Designing a minibinder against an Alkanindiges antirepressor domain protein

Our target was an antirepressor protein C-terminal domain-containing protein from Alkanindiges, possibly just one domain of it, with this sequence: MSSLPNGDYYRQLTLFQQEKQALIDRSICLTEAAKYFGIAPKAFIQQLHGLKLIYKPAKHWLGYQDKLNAGLLVQRPVEFTHSNGETGFRSQVLITPKGMRWLHRYLMPSMA

The site combined a helix near the target's N terminus, the loop leading into it, and a patch of strands with another helix and loop nearby.

The starting binder was a helical protein of 63 residues: SEEEEDKRLRKSALKMAKIVVMAIKEASKKERKELKKMAKQLMAMYSPKFVKYLIKFIKELMQ

Backbone model:
């Protein structure tokens, strides 16, 4: 008997996670996106904040839920260990290929 | 609108909560550790507001 769950609902969650992981694998972090546009990372992040793509409620920049739902951003789980030894996950916001295409149009409206 | 987006957020969170709860009910006792890890990973993929609703609904459905 495997220690991994094998039910239908667990399978639904794994398929969903796999789809999200595939999107994460095609996505890039904010500093790499800044480099692509030739913009200093701090300035780029402030532009994304002004466009209401990201915000910083604590230590890390996160995507607004509507932008995550629209597929412009995705959040990668990053594992850490709590002081009590339990596993936790924080979020790292990434820009999807759709998000990069959107930013191209939005940051450079005169290119059309 | 903000109200329509919040309603869609709650609806999506409830749908996910039902799937998570059903997965927990399917799981044997020794399988639950991996399921909890999976759920925490999925939660990191969503905003804090979505996660707050998700946790609320999971607790309600587990009662």
């Amino acid at each position: 008997m495997s220690s991994l769950p094998n039910g239908d609902y667990y399978r639904q969650l794994t398929l969903f996670q796999q789809e999200k992981q595939a999107l994460i694998d095609r996505s890039i972090c904010l500093t790499e996106a800044a480099k692509y546009f030739g913009i200093a990372p701090k300035a780029f992040i402030q532009q994304l904040h002004g466009l209401k793509l990201i915000y910083k409620p604590a230590k890390h920049w996160l995507g607004y839920q509507d932008k995550l739902n629209a597929g412009l951003l995705v959040q990668r789980p990053v594992e850490f260990t709590h002081s009590n030894g339990e596993t936790g996950f924080r979020s790292q916001v990434l820009i999807t290929p759709k998000g990069m295409r959107w930013l191209h149009r939005y940051l450079m409206p005169s290119m059309a | 609108s903000e109200e329509e987006e919040d309603k869609r957020l709650r609806k999506s969170a409830l749908k996910m909560a039902k799937i998570v709860v059903m997965a927990i009910k399917e799981a044997s006792k020794k399988e639950r550790k991996e399921l909890k890890k999976m759920a925490k990973q999925l939660m990191a993929m969503y905003s804090p507001k979505f996660v707050k609703y998700l946790i609320k609904f999971i607790k309600e459905l587990m009662q």

All structures and binding changes here came from computational prediction, and none was measured in a lab. Each mutant was made from, and compared with, the working design, meaning the best one so far. Substitutions always refer to the binder.

The first mutant, p.Ala23Val, was a much poorer predicted binder. Ala23, in the binder's first helix, had rested against target Tyr9, and with valine the binder could not be placed reliably. Perhaps there was too little room for a branched side chain.

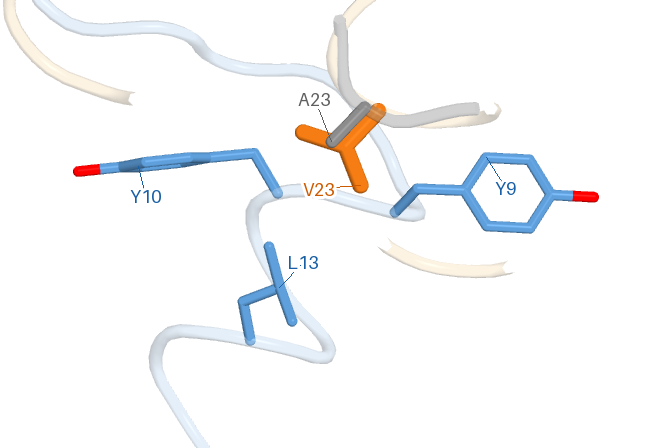
Here p.Ala23Val is overlaid on the earlier pose beside target Tyr9, Tyr10 and Leu13, with the old side chain gray, the new one orange and target residues blue. Each close-up shows one of several predicted models, with close polar atoms joined by dashes; the text goes by what most predictions agree on, which may be fewer bonds.

In the second helix, p.Leu42Glu also gave a far poorer predicted binder. Leucine had nestled among target Leu13, Phe16 and Gln17, whereas glutamate only grazed Gln17. This largely hydrophobic patch probably offered little compensation for burying a charge.

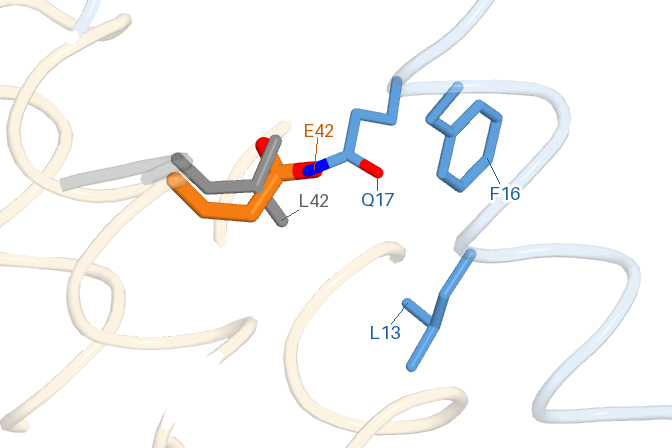
Target Leu13, Phe16 and Gln17 are shown with p.Leu42Glu.

With p.Glu26Ala, the design became a poorer predicted binder. This first-helix glutamate had touched target Gly7 and Tyr9 and hydrogen-bonded to the backbone of Asp8 and Tyr9. Alanine kept no consistent contact. Acidic side chains often suit the exposed backbone amides at the start of a helix, which may explain the cost.

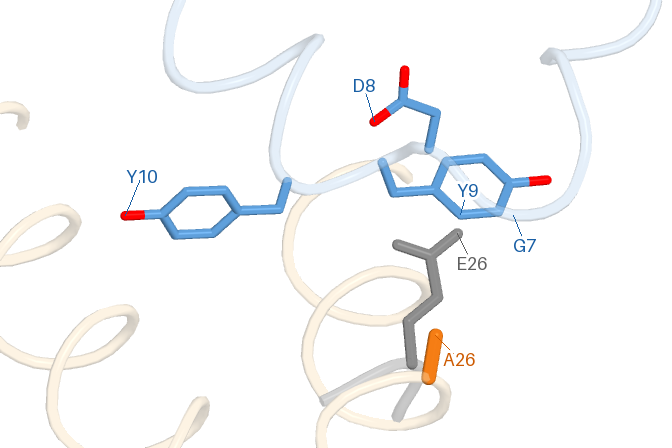
The substitution p.Glu26Ala appears beside target Gly7 through Tyr10.

Next came p.Glu31Thr, a poorer predicted binder as well. This second-helix position traded target Ser3 and Pro5 for Tyr10, and binder Glu26 lost its hydrogen bond to target Asp8. Threonine may have been too short to reach the N-terminal loop.

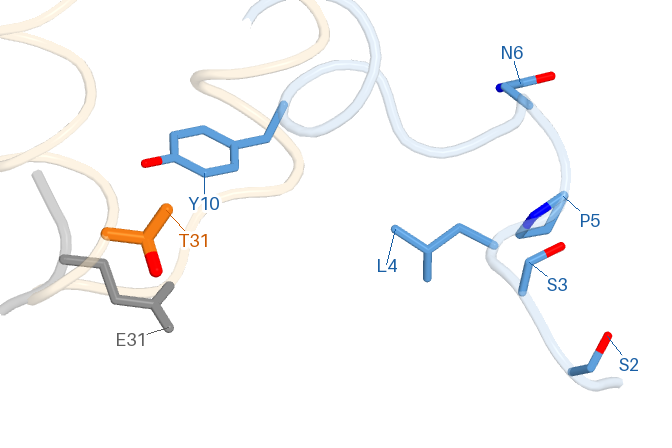
This view shows p.Glu31Thr with target Ser2 through Asn6 and Tyr10.

Combining p.Met22Ile + p.Glu34Thr + p.Lys37Val produced a much poorer predicted binder. Positions 22 and 37 still met target Tyr9 and Phe89, respectively, while position 34 moved from target Leu4 to Tyr10. Binder Glu26 also lost contacts. All three new residues were beta-branched, which helices tend to disfavor, but none could be singled out.

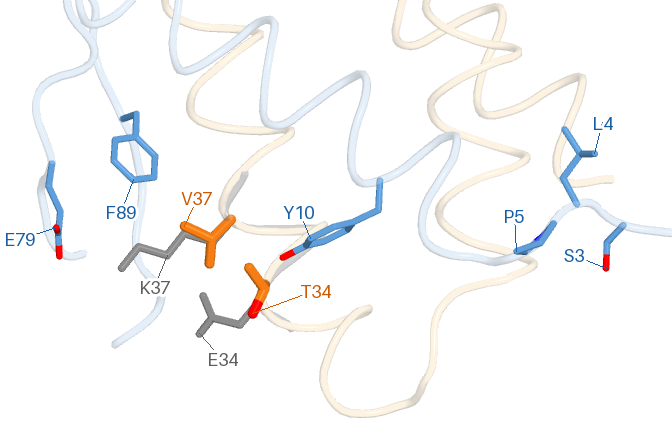
The pair p.Glu34Thr + p.Lys37Val is drawn with target residues including Leu4, Tyr10 and Phe89.

The mutant p.Leu9Thr + p.Lys30Glu was a better predicted binder and became the working design. In the first helix, threonine touched target Gln65 more lightly than leucine had, while position 30 only brushed target Ser3 before and after. Binder Glu5 gained a contact with target Asp66. These small changes did not clearly explain the improvement.

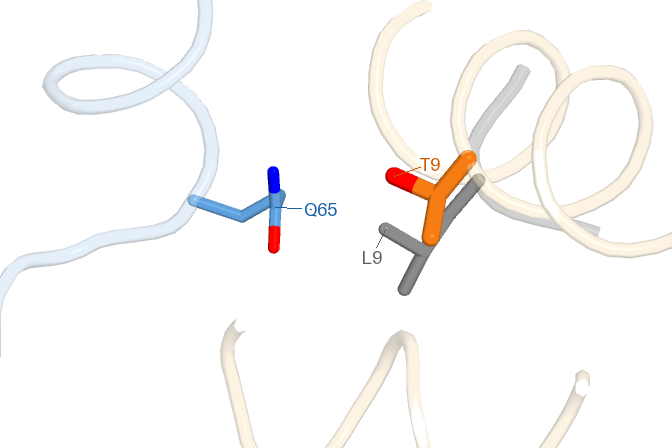
Target Gln65 is shown beside p.Leu9Thr.

A far poorer predicted binder came from p.Met16Gln + p.Glu30Lys + p.Leu35Trp. Met16 had leaned on target Phe16, but glutamine merely skimmed target Leu13. The restored Lys30 had no lasting contact, and Trp35 kept leucine's partner, target Tyr10. Lost hydrophobic contact, crowding by tryptophan or the charge reversal could each have contributed.

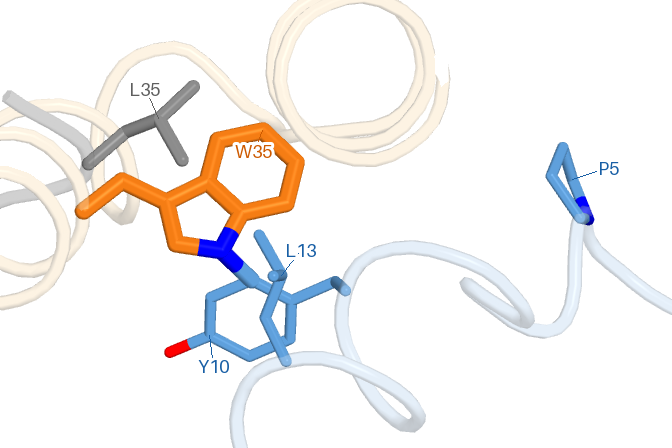
Here p.Leu35Trp is seen with target Pro5, Tyr10 and Leu13.

At the start of the third helix, p.Pro48Arg made a better predicted binder and was carried forward. Arginine retained proline's contact with target Leu62 and also reached Pro57. Binder Glu5 and Thr9 gained hydrogen bonds to target Gln65, while the backbone of binder Ser47 lost its own. Longer reach and a local readjustment plausibly helped.

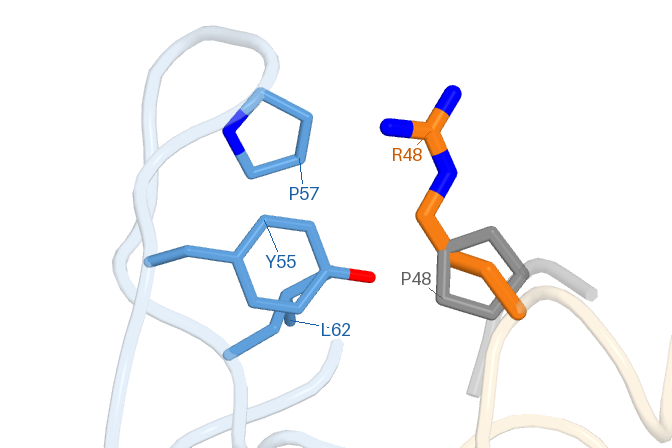
The substitution p.Pro48Arg appears with target Tyr55, Pro57 and Leu62.

Then p.Ser12Leu + p.Met38Leu + p.Ala39Val yielded a better predicted binder, and all three entered the working design. Met38, in the second helix, had touched target Tyr10 and Gln17, and leucine added Leu13 and Thr14. Position 12 newly grazed target Phe16, and position 39 still had no regular partner. A closer fit at 38 was a reasonable explanation, though that substitution was never tested alone.

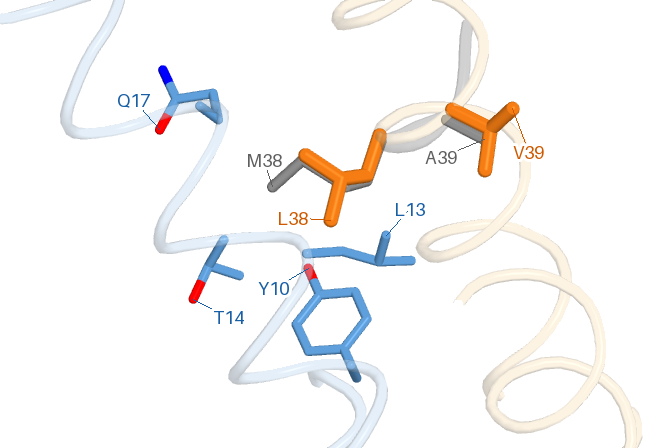
Target Tyr10, Leu13, Thr14 and Gln17 accompany p.Met38Leu + p.Ala39Val.

The mutant p.Lys36Arg + p.Leu42Phe was a poorer predicted binder. Neither residue at 36 engaged the target steadily. Phenylalanine kept leucine's partners, but binder Met16 lost target Phe16 and binder Leu38 lost target Thr14, suggesting that the larger ring disturbed its neighbors.

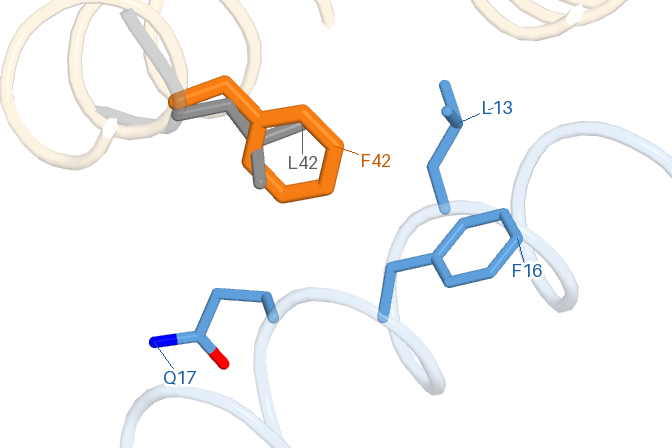
This view shows p.Leu42Phe with target Leu13, Phe16 and Gln17.

With p.Met22Phe + p.Leu42Lys, the result was a much poorer predicted binder. Met22 had lain against target Tyr9, and Leu42 against the patch around target Leu13, but the mutant gave no trustworthy arrangement to inspect. A charge at 42 was again a likely problem, although Phe22 may have contributed.

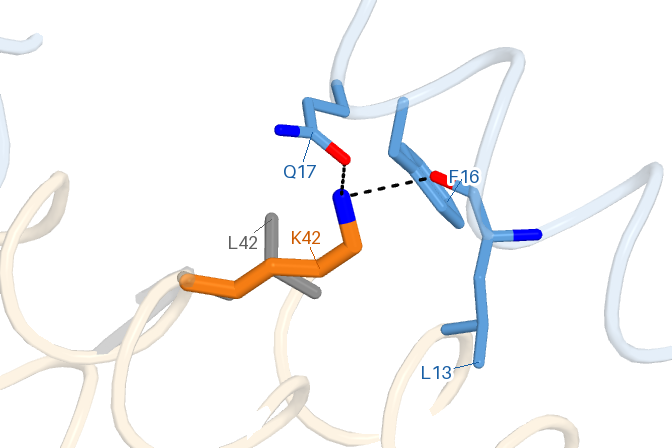
Here p.Leu42Lys is drawn with target Leu13, Phe16 and Gln17.

Introducing p.Glu31Met + p.Leu38Gln + p.Leu42Arg likewise made a far poorer predicted binder. Position 31 let go of target Pro5, and Gln38 retained only a faint contact with target Tyr10. Arg42 hydrogen-bonded to target Thr14, Gln17 and the Leu13 backbone, but left Phe16. The new hydrogen bonds apparently could not repay the lost packing.

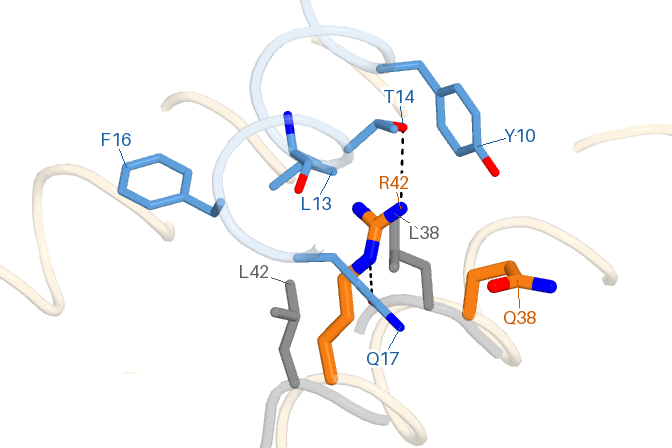
The pair p.Leu38Gln + p.Leu42Arg appears with target Tyr10, Leu13, Thr14, Phe16 and Gln17.

The mutant p.Glu26His + p.Lys37Arg was a comparable predicted binder and was not kept. Position 26 gave up its hydrogen bonds to the backbone of target Tyr9 and Tyr10, bonding instead to target Asn6 through its own backbone. Arg37 stayed against target Phe89 and added a salt bridge to target Glu79. Gains and losses may have canceled.

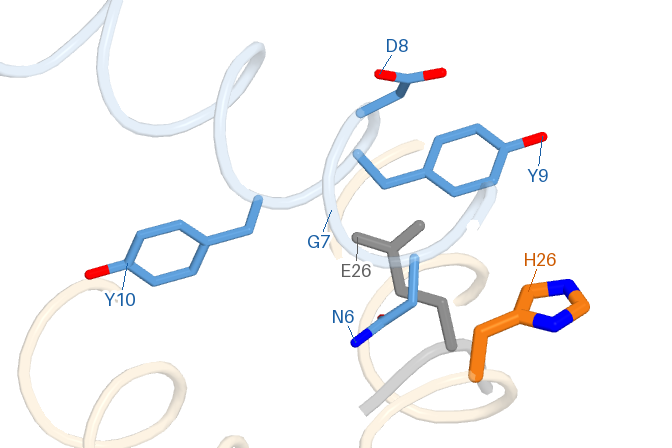
Target Asn6 through Tyr10 are shown with p.Glu26His.

A much poorer predicted binder resulted from p.Lys15Arg + p.Glu26Lys + p.Leu42Tyr. Position 15 remained at the fringe of target Phe16. Lys26 touched target Tyr9 without glutamate's hydrogen bonds, and Tyr42 bonded to the backbone of target Leu13 but lost Phe16. Either loss could have mattered.

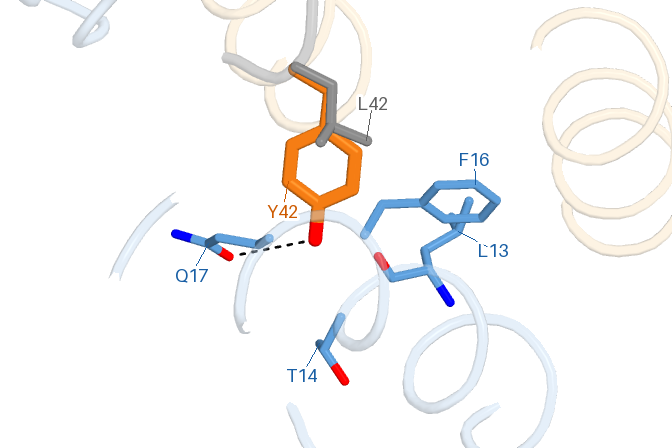
Here p.Leu42Tyr is seen with target Leu13, Thr14, Phe16 and Gln17.

Next, p.Ala23Lys + p.Glu34Arg + p.Lys40Ile gave a far poorer predicted binder. Lys23 reached target Tyr10 as well as Tyr9, but position 34 left target Leu4 and Pro5. Ile40 kept target Phe89 while losing lysine's hydrogen bond to the target's Thr87 backbone. Binder Glu26 also lost its bond to target Tyr9, possibly through crowding at 23.

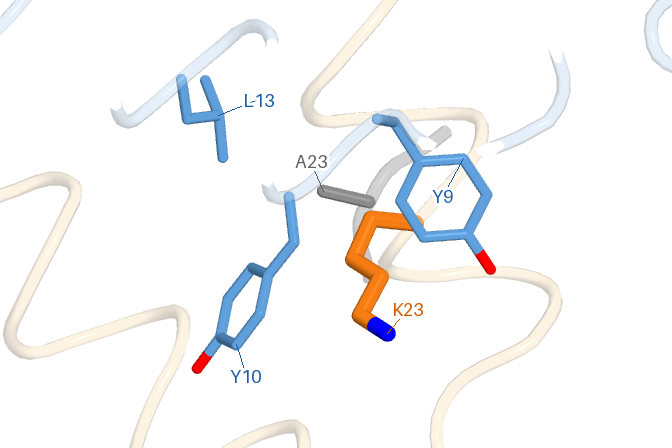
The substitution p.Ala23Lys is drawn with target Tyr9, Tyr10 and Leu13.

Together, p.Glu26Arg + p.Ala44Leu + p.Met45Glu made a poorer predicted binder. Arg26 lacked glutamate's bonds to the target backbone. At the end of the second helix, Leu44 gained target Arg90 but lost a backbone hydrogen bond to target Gln75. Glu45 lost target Gln17 while bonding through its backbone to target Lys20. The individual effects could not be separated.

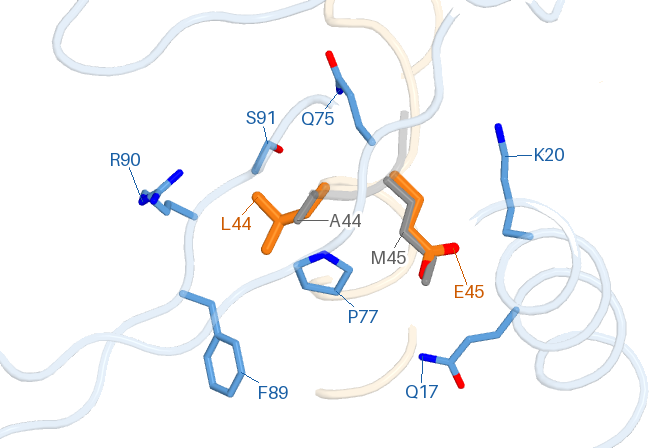
This view shows p.Ala44Leu + p.Met45Glu with target residues including Lys20, Gln75, Pro77 and Arg90.

The mutant p.Leu12Phe + p.Ala44Leu was a similar predicted binder, so the working design stood. Phe12 met target Phe16 more fully, and Leu44 again traded target Gln75 for Arg90. Binder Lys37 and Gln41 lost target Phe89, and binder Lys40 lost its bond to target Thr87, perhaps offsetting the added packing.

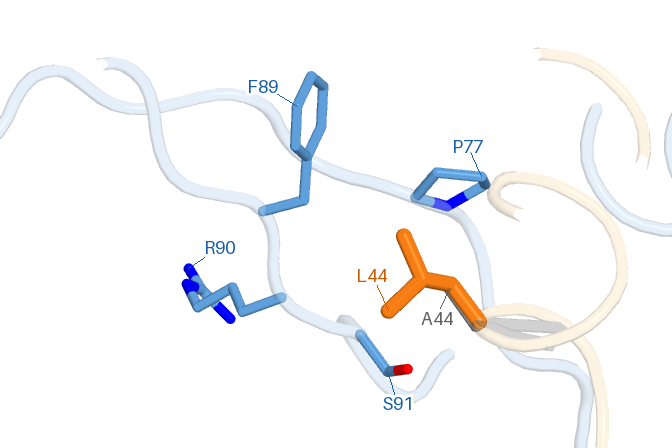
Target Pro77, Phe89, Arg90 and Ser91 accompany p.Ala44Leu.

The best design overall carried p.Leu9Thr + p.Ser12Leu + p.Lys30Glu + p.Met38Leu + p.Ala39Val + p.Pro48Arg. It was a far better predicted binder than the start, with a confidently modelled interface and this sequence: SEEEEDKRTRKLALKMAKIVVMAIKEASKEERKELKKLVKQLMAMYSRKFVKYLIKFIKELMQ

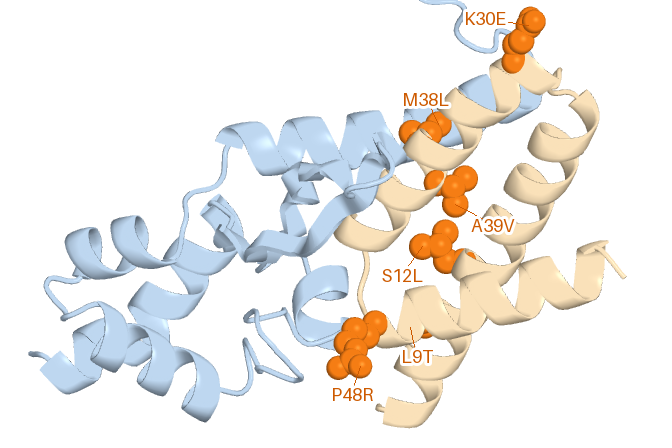
The whole final complex shows the target in pale blue and the binder in pale orange, with side chains changed from the start as orange spheres.

So what did this target want? The predictions favored a hydrophobic face against target Tyr9, Tyr10, Leu13 and Phe16, supplied by binder Met16, Ile19, Val20, Met22, Ala23, Leu35, Leu38 and Leu42. Within it, they preferred a small residue at 23 and leucine at 42. Beside it, they favored glutamate at 26 for the target's exposed backbone, and at 31 for its N-terminal loop.

Farther along, binder Lys37, Lys40, Gln41, Ala44, Met45 and Tyr46 met the target's strands through packing and hydrogen bonds involving backbone atoms. The binder's polar Glu5 and Thr9 bonded to target Asn69 and Gln65, and a long arginine was preferred to proline at 48. The predictions argued against extra bulk at 23 and charged or aromatic residues at 42, though much of that evidence came from combined substitutions, and against giving up hydrophobic packing merely to add hydrogen bonds.